Student: The target is RNA 2',3'-cyclic phosphodiesterase from Candidatus Brocadiales: MTIRVFIAIEIDSDIKNKLSEYLSKLKRTGADVRWVAPENIHLTLKFIGNIDEEVLTNLNQIINDAASGVRPFSISIGNIGAFPGLKNPRVVYVYVQERGNDLRRIHEKLDKGVERLGIRKESGKYVGHITLGRVKSQRKISKLKNALCSGTDCFFGLEKVTSLSLIQSKLTPRGPIYTRLNNFILN

The starting nanobody, numbered sequentially along its chain, is: QWQLVESGGGLVQAGGSLRLSCTASGFTYEIQMMGWYRQTAGNEREWVALIFNNGVKNYADSVKGRFTISRDNAKNTVYLQMNSLKPEDTAVYYCTAVTFDPEKDTLLQYWGQGTPVTVSS

Predicted structure:
Amino acid sequence: MTIRVFIAIEIDSDIKNKLSEYLSKLKRTGADVRWVAPENIHLTLKFIGNIDEEVLTNLNQIINDAASGVRPFSISIGNIGAFPGLKNPRVVYVYVQERGNDLRRIHEKLDKGVERLGIRKESGKYVGHITLGRVKSQRKISKLKNALCSGTDCFFGLEKVTSLSLIQSKLTPRGPIYTRLNNFILN
Amino acid sequence: QWQLVESGGGLVQAGGSLRLSCTASGFTYEIQMMGWYRQTAGNEREWVALIFNNGVKNYADSVKGRFTISRDNAKNTVYLQMNSLKPEDTAVYYCTAVTFDPEKDTLLQYWGQGTPVTVSS
């Protein structure tokens, strides 16, 4: 039996609430955007995709190895980005920054570890972000653009990263439901 | 194909100033963020200053009030004005740029070759 999984850092409820308030403001523009549900806000480290359940033991070991020797660290969640740009947004996201290199090193270990499972390596160096929404049409896009540009100094908080999570994704008619399969404590 | 070309490094006395510049070219996707990191021998690169497409600027505490980052979006060029330089500012300064890959939903970071800065006492 196959399951769909990814590796993530779960975001504190206080920061999720601040992000949700910002999303509500953007949603009120009336732009045609598929916004991320508040309960689904997270920082993806590595998307894995569909795997057989028998692979979970190997995957758990890979994640445990990537977490090994990494002490808890802080990330800054703030500043709004858009692809291809704020003047023509198709994807809206918030940046995640760190003082050190802990996120990058964890991602590199995960990338290397999952190569044995046939999962492709990323080009370039990993940079964290949280996708907030994907534009579906140009309806009322000018109102969205104005809201994005006027919110230039959006800081949502500092997250202390203490663990990594293995998350199962199940698609339902009401959207995806995420279930934590395992949690890996940093120490 | 893609390039990040730094210039403006050199030797300067403590209390002096330098202005670094970096021009980005050849990137497939629009650059979302540019900035500067620095590295001393035997240590990891550390964050110095970042500037985003929307004009927001972030500075490391160690350089706040002394360094100013700016960007010419038309030229994809970022500048770092470094004032009141201290010997501990001695490092190789690396330009960085971040792009978004919409096909992979991924932000990716790229680095220049670095420009050395030496602050003598």
């Amino acid at each position: 039996m196959t399951i769909r999984v990814f590796i993530a850092i779960e975001i504190d409820s206080d920061i999720k609430n601040k992000l949700s308030e910002y999303l509500s403001k953007l949603k009120r523009t009336g732009a045609d955007v598929r916004w991320v549900a508040p309960e689904n806000i997270h920082l993806t480290l590595k998307f894995i995709g569909n795997i057989d359940e028998e692979v979970l033991t190997n995957l758990n070991q890979i994640i445990n190895d990537a977490a090994s020797g990494v002490r808890p660290f802080s990330i800054s969640i703030g500043n709004i980005g858009a692809f291809p740009g704020l003047k023509n947004p198709r994807v809206v996201y918030v940046y995640v920054q760190e003082r050190g290199n802990d996120l990058r090193r964890i991602h590199e270990k995960l990338d290397k570890g999952v190569e044995r499972l046939g999962i492709r390596k990323e080009s370039g160096k990993y940079v964290g972000h949280i996708t907030l929404g994907r534009v579906k049409s140009q309806r009322k896009i000018s109102k969205l653009k104005n809201a994005l540009c006027s919110g230039t100094d959006c800081f949502f908080g500092l997250e202390k990263v203490t663990s990594l999570s293995l998350i199962q994704s199940k698609l339902t008619p009401r959207g995806p439901i995420y279930t934590r399969l395992n949690n890996f404590i940093l120490n | 194909q893609w390039q990040l070309v730094e210039s403006g490094g050199g030797l300067v006395q403590a209390g002096g100033s330098l202005r670094l510049s970096c021009t980005a070219s050849g990137f497939t996707y629009e650059i979302q963020m540019m900035g500067w990191y620095r590295q001393t021998a035997g240590n990891e690169r550390e964050w110095v200053a970042l500037i985003f497409n929307n004009g927001v600027k972030n500075y490391a505490d160690s350089v706040k009030g002394r360094f100013t980052i700016s960007r010419d979006n038309a030229k994809n060029t970022v500048y770092l004005q470094m004032n009141s330089l201290k010997p501990e500012d001695t490092a190789v300064y690396y330009c960085t740029a971040v792009t978004f890959d919409p096909e992979k939903d991924t932000l990716l970071q790229y680095w220049g070759q670095g420009t050395p800065v030496t602050v003598s006492s």

Tutor: Every structure here, and every gain, loss or unchanged result, is computed rather than measured.

Student: Is the T106->I design predicted to strengthen or weaken binding?

Tutor: It is predicted to strengthen it greatly. In the binder's CDR3 loop, T106 only grazes target E122 and H129, whereas isoleucine packs against E122. The larger hydrophobic side chain probably fits better along the glutamate's carbon atoms. I106 is kept.

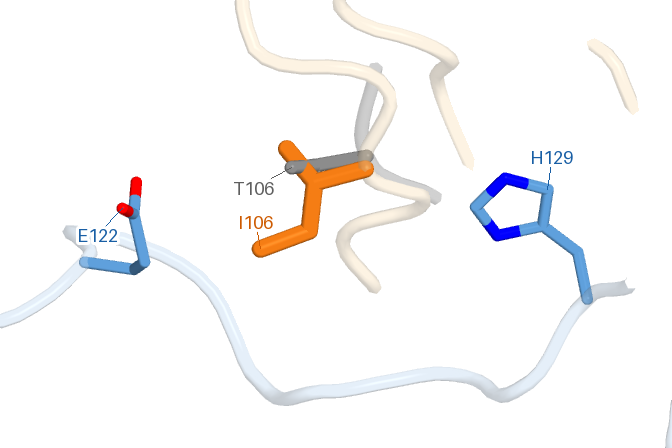
T106->I beside target E122 and H129, with the old side chain gray, the new one orange and target residues blue. Dashes in these pictures mark polar contacts in a single prediction; the text follows the consensus of the predictions, so the two can differ.

Student: Would Q109->E, also in CDR3, be expected to hurt the binder's grip?

Tutor: No, the predicted grip improves. Glutamine hydrogen-bonds to target R104, and glutamate turns that into a salt bridge while keeping the backbone bond to target K125. Pairing the charges apparently outweighs lost packing against target V127. E109 carries forward.

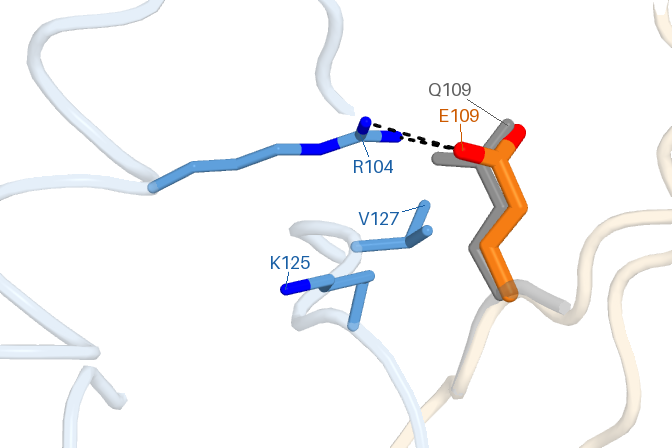
Q109->E with target R104, K125 and V127.

Student: What is the predicted verdict on V56->Y in CDR2 with L107->M and L108->W in CDR3: tighter, looser or the same?

Tutor: Looser in the prediction, so all are dropped. Binder positions 56 and 107 keep their partners, and tryptophan adds target H107, K125 and Y126. However, binder F100, I106 and Y110 each lose a contact. The added bulk may displace its neighbours, though no single replacement can be blamed.

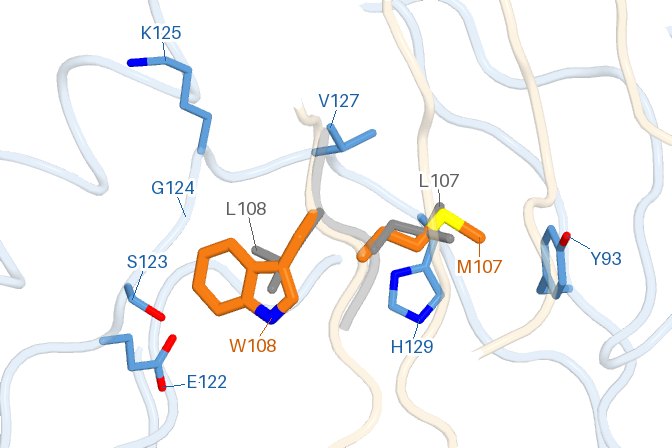
L107->M and L108->W with target Y93, E122, G124, K125, V127 and H129.

Student: Could F100->L in CDR3 boost predicted affinity?

Tutor: No, predicted affinity falls sharply. Phenylalanine lies against target F83, V91, Y93 and H129. Leucine still meets the three rings but no longer reaches V91, so it may underfill the patch in this design. F100 stays.

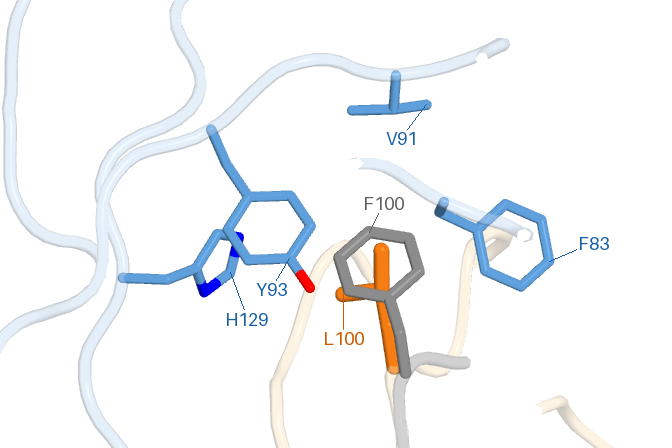
F100->L among target F83, V91, Y93 and H129.

Student: Are E30->M in CDR1, F52->H in CDR2 and L107->Q together predicted to strengthen or weaken binding?

Tutor: Neither; predicted binding stays about the same. The pose shifts, and M30 meets target F83 instead of P84. H52 lets go of target N79 and Y95, while Q107 trades packing against target Y93 and Y95 for a hydrogen bond to H129. New contacts from binder P102, K104 and D105 may offset the losses. None of the replacements is kept.

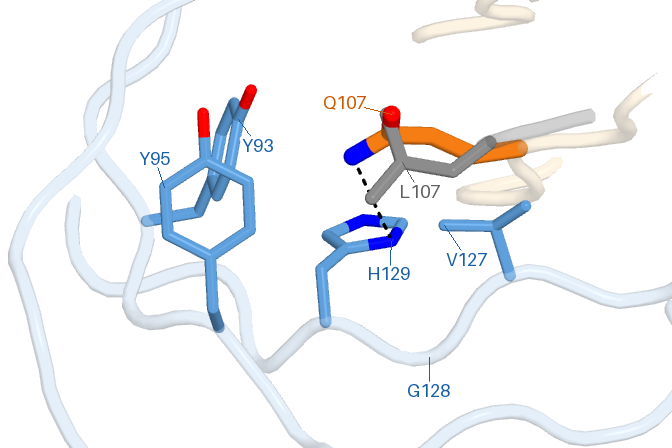
L107->Q with target Y93, Y95, V127 and H129.

Student: Would F52->Y with L107->I hurt the modelled grip?

Tutor: Yes, the modelled grip weakens greatly, and both are discarded. Y52 gains a hydrogen bond to target Q97 but leaves N79, while I107 keeps leucine's partners. Binder Q32 and N54 each lose a hydrogen bond. The added hydroxyl or isoleucine's branching near the backbone might disturb how the loops sit.

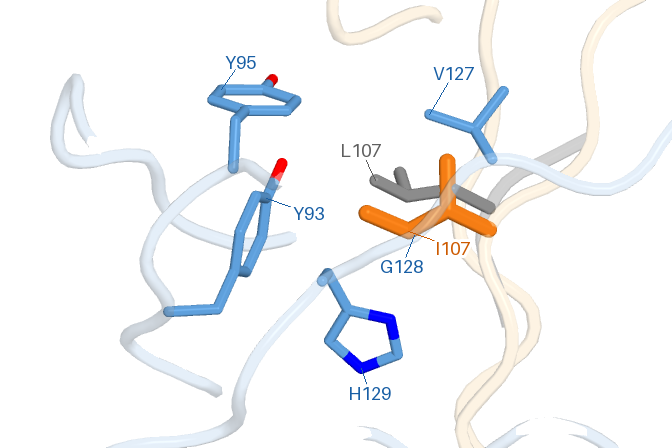
L107->I with target Y93, Y95, V127 and H129.

Student: Is predicted binding tighter, looser or the same with E30->A, N58->K and L107->M?

Tutor: It is predicted to be tighter, and all three join the best design so far. A30 still touches target P84, M107 keeps leucine's partners, and K58 in CDR2 gives up a hydrogen bond to target Q97. The benefit may be indirect, as binder Q32 now meets target F83 and the backbone of binder P102 bonds to target R134. The credit belongs to the combination.

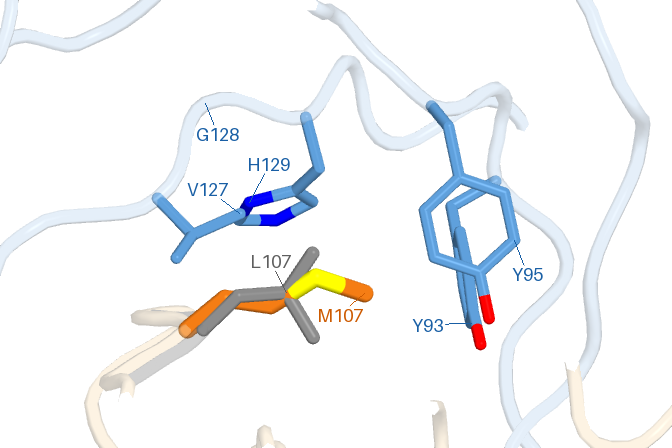
L107->M with target Y93, Y95, V127 and H129.

Student: Could D105->E and E109->Y, both in CDR3, raise computed affinity?

Tutor: No, computed affinity drops, so neither stays. E105 still reaches target H129, T131 and R134, though it now bonds to H129 through its backbone. Y109 lies along target K125, Y126 and V127 but forfeits the salt bridge to R104. That is a plausible cost, although the longer acid at 105 could also matter.

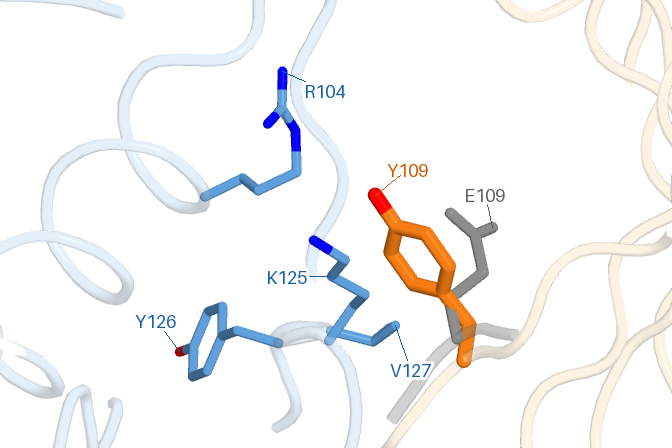
E109->Y with target R104, K125, Y126 and V127.

Student: Is M33->R in CDR1, combined with F100->L, predicted to strengthen or weaken binding?

Tutor: It is predicted to strengthen it, and both carry forward. Binder position 33 only brushes the target before and after, while L100 touches target Y93 in place of V91. Binder N53, K104 and D105 gain contacts with target A82, F47 and T44 respectively, though salt bridges to target R105 and R134 disappear. Since F100->L alone does badly in an earlier design, its effect seems to depend on the surrounding residues.

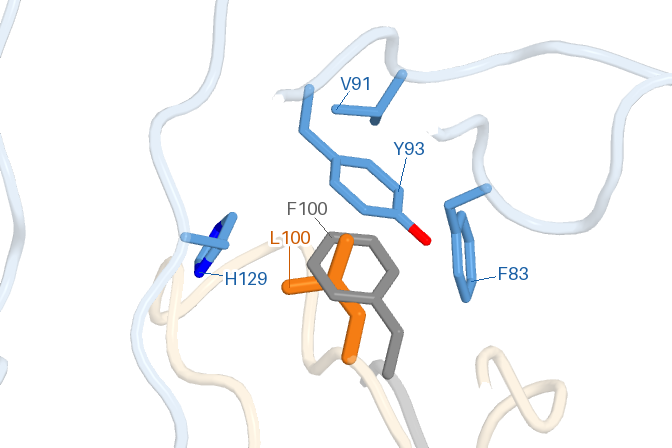
F100->L with target F83, V91, Y93 and H129.

Student: Would going back with M107->L be expected to hurt the grip?

Tutor: No, binding is expected to hold steady. Both side chains rest against target Y95, V127 and H129, and the backbone bond to V127 persists. Leucine misses target Y93, and contacts elsewhere are both gained and lost. Either hydrophobic residue seems adequate, and M107 remains.

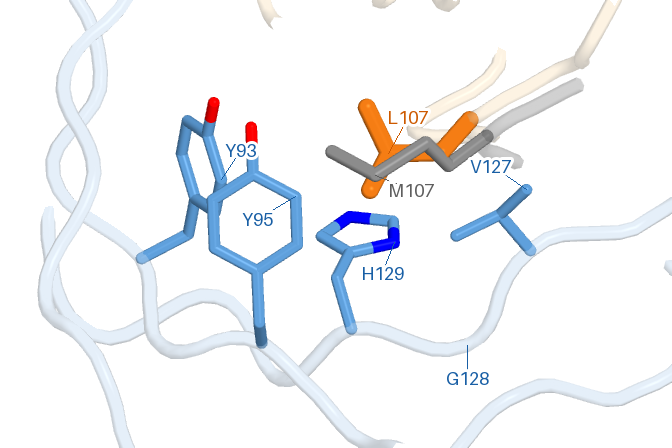
M107->L with target Y93, Y95, V127 and H129.

Student: What is the computed verdict on A30->P: tighter, looser or the same?

Tutor: The computed binding is about the same. Proline sits against target F83 and P84 just as alanine does, so its rigid ring appears to add little. The best design so far keeps A30.

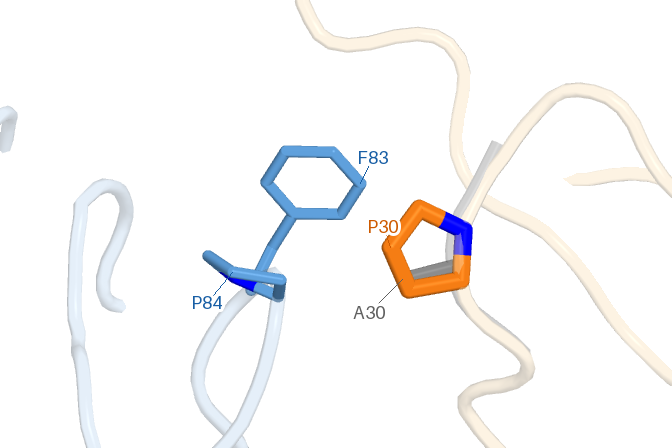
A30->P beside target F83 and P84.

Student: Could Y29->A and A30->I in CDR1, with N53->Y in CDR2, boost predicted affinity?

Tutor: No, they are predicted to reduce it greatly. A29 loses target F83, while I30 keeps alanine's partners. Y53 rests against target P84 and G85 but lacks asparagine's hydrogen bonds to the backbone of A82 and P84. Binder F52 also loses its packing. These losses probably add up, and the design is set aside.

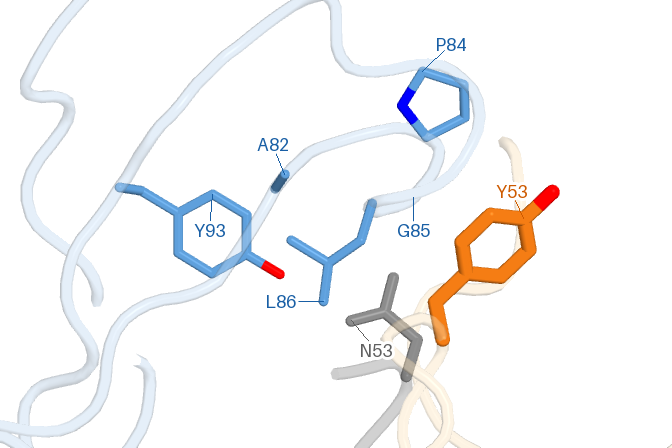
N53->Y with target A82, P84, G85, L86 and Y93.

Student: Is R33->Y predicted to strengthen or weaken binding?

Tutor: It is predicted to weaken it. Arginine only skims target Y95 and V127, and tyrosine makes fuller contact with Y95. Yet binder F52, V56 and I106 each lose a contact, suggesting that making room for the ring costs more than it brings. R33 stays.

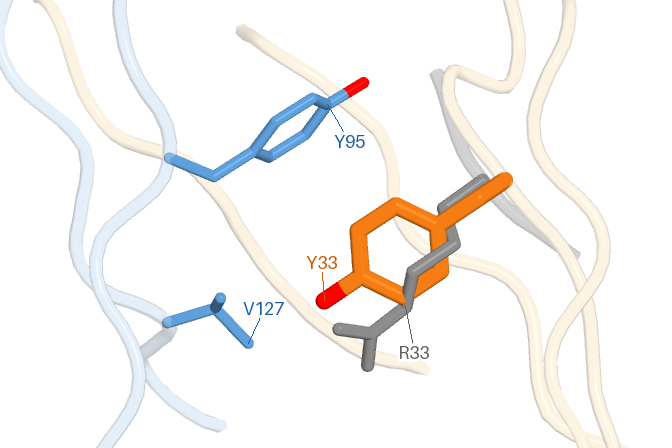
R33->Y beside target Y95 and V127.

Student: Would D105->Y with M107->F hurt the predicted grip?

Tutor: Yes, predicted binding is far weaker, so neither is kept. Aspartate hydrogen-bonds to target T44, H129 and T131, whereas tyrosine merely leans on R134. F107 retains methionine's partners, but binder L100, K104 and I106 lose contacts. Losing the polar network is a likely cause, perhaps along with crowding by the two rings.

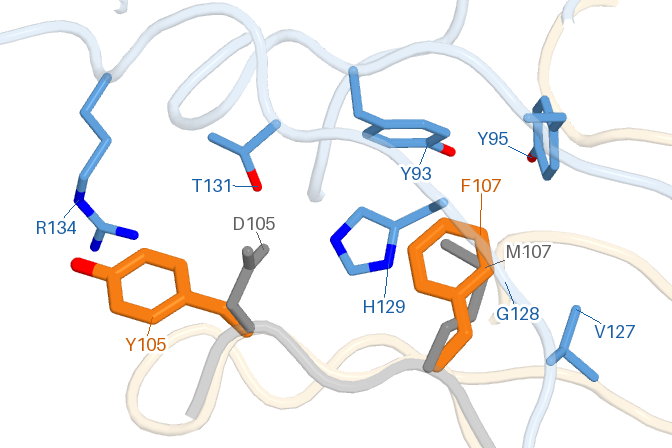
M107->F and D105->Y with target Y93, Y95, V127, H129, T131 and R134.

Student: Does Y110->V, at the end of CDR3, make modelled binding tighter, looser or the same?

Tutor: Modelled binding is looser. Tyrosine hydrogen-bonds to target S123 and covers S123 and G124. Valine makes no lasting contact, presumably because it is too short and has no polar group. Y110 is retained.

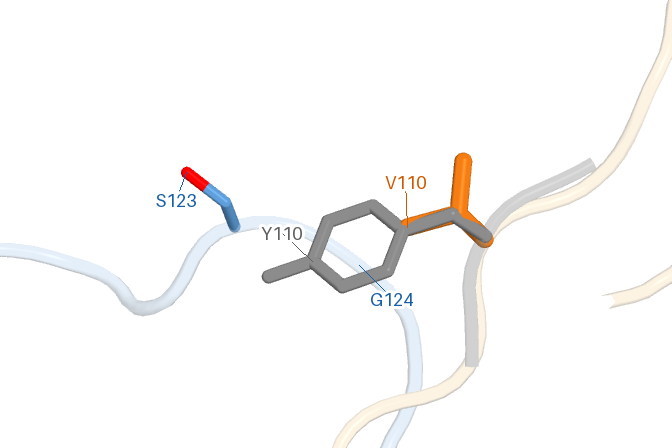
Y110->V beside target S123 and G124.

Student: Could F52->I, K104->F and L108->Y together increase the expected affinity?

Tutor: No, the expected affinity falls steeply, and all are dropped. I52 and F104 keep the old partners, while Y108 adds target H107, K125 and Y126. Binder D105 regains its salt bridge to target R134 but loses T44, and binder N54 loses its bond to target N79. Extra packing may again come at the expense of hydrogen bonds, though the cause is not isolated.

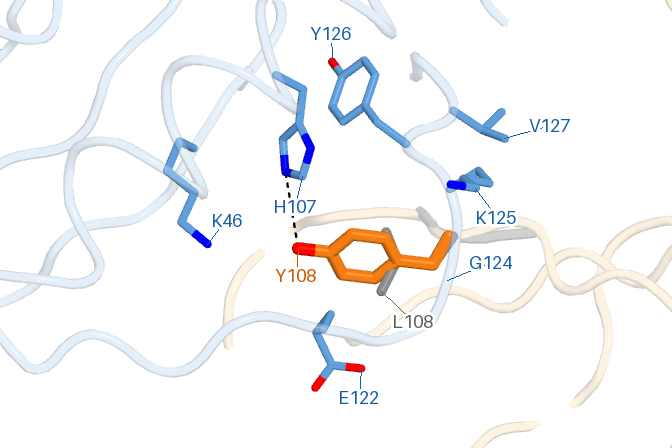
L108->Y with target H107, E122, G124, K125 and Y126.

Student: Is N53->L predicted to strengthen or weaken binding?

Tutor: It is predicted to weaken it. Leucine is close to asparagine in size, but its side chain cannot hydrogen-bond to the backbone of target A82 and P84. Neighbouring binder N54 also loses its contacts with target N79 and L86. The amide probably helps anchor CDR2, and N53 stays.

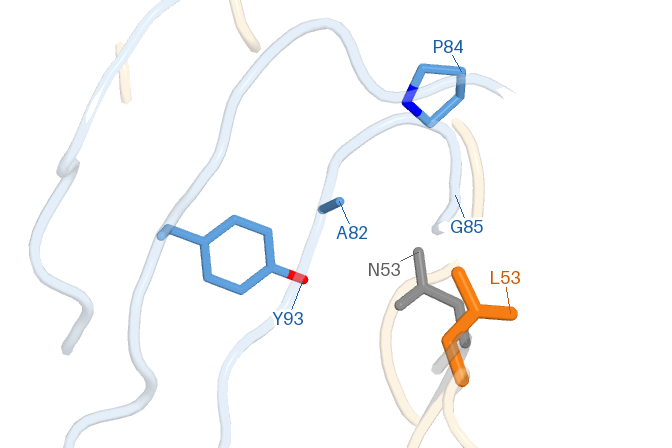
N53->L with target A82, P84, G85 and Y93.

Student: Would Y29->R be expected to hurt the binder's grip?

Tutor: No, predicted binding stays roughly level. Arginine hardly reaches target F83, where tyrosine packs, but binder framework residue E44 gains bonds to target N101 and R105, which may compensate. Y29 is kept.

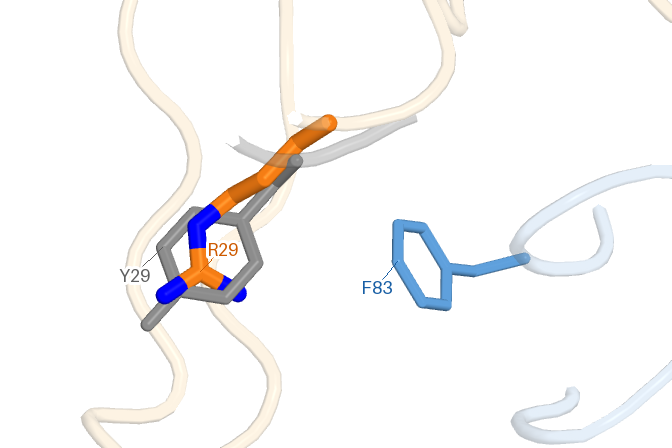
Y29->R beside target F83.

Student: Which design is best overall?

Tutor: The one carrying E30->A, M33->R, N58->K, F100->L, T106->I, L107->M and Q109->E. It is predicted to bind far better than the start, and its interface is modelled with confidence.

Its sequence is: QWQLVESGGGLVQAGGSLRLSCTASGFTYAIQRMGWYRQTAGNEREWVALIFNNGVKKYADSVKGRFTISRDNAKNTVYLQMNSLKPEDTAVYYCTAVTLDPEKDIMLEYWGQGTPVTVSS

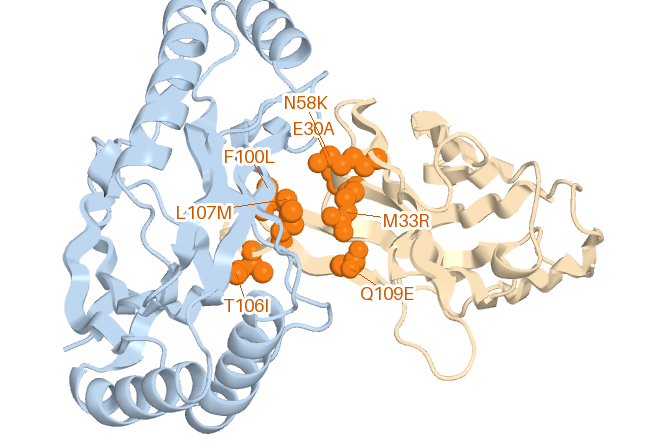
The final complex, with the target pale blue, the binder pale orange and side chains that differ from the start as orange spheres.

Student: What does this target want from a binder?

Tutor: The predictions favor a CDR3 that combines moderately sized hydrophobic residues with well-placed polar ones. The clearest gains come from isoleucine at binder position 106 and glutamate at 109, opposite target R104. Methionine or leucine suits 107, against target Y95, V127 and H129. Position 100 fills the patch by target F83 and Y93, where the choice between phenylalanine and leucine seems to depend on context. Binder D105 supplies hydrogen bonds to target T44, H129 and T131, and binder Y110 reaches target S123.

In the other loops, the predictions favor asparagine at 53 for bonding to the target backbone, and arginine over tyrosine at 33. They also keep binder Q32 and N54 as hydrogen-bonding partners and F52 against target N79 and Y95. Binder positions 29 and 30 tolerate some change.

They argue against leucine at 53 and valine at 110. Designs with aromatic rings at 105, 107, 108 or 109 also fare worse, though those rings always come with other replacements. Extra packing is best avoided when it costs established hydrogen bonds or displaces neighbouring contacts.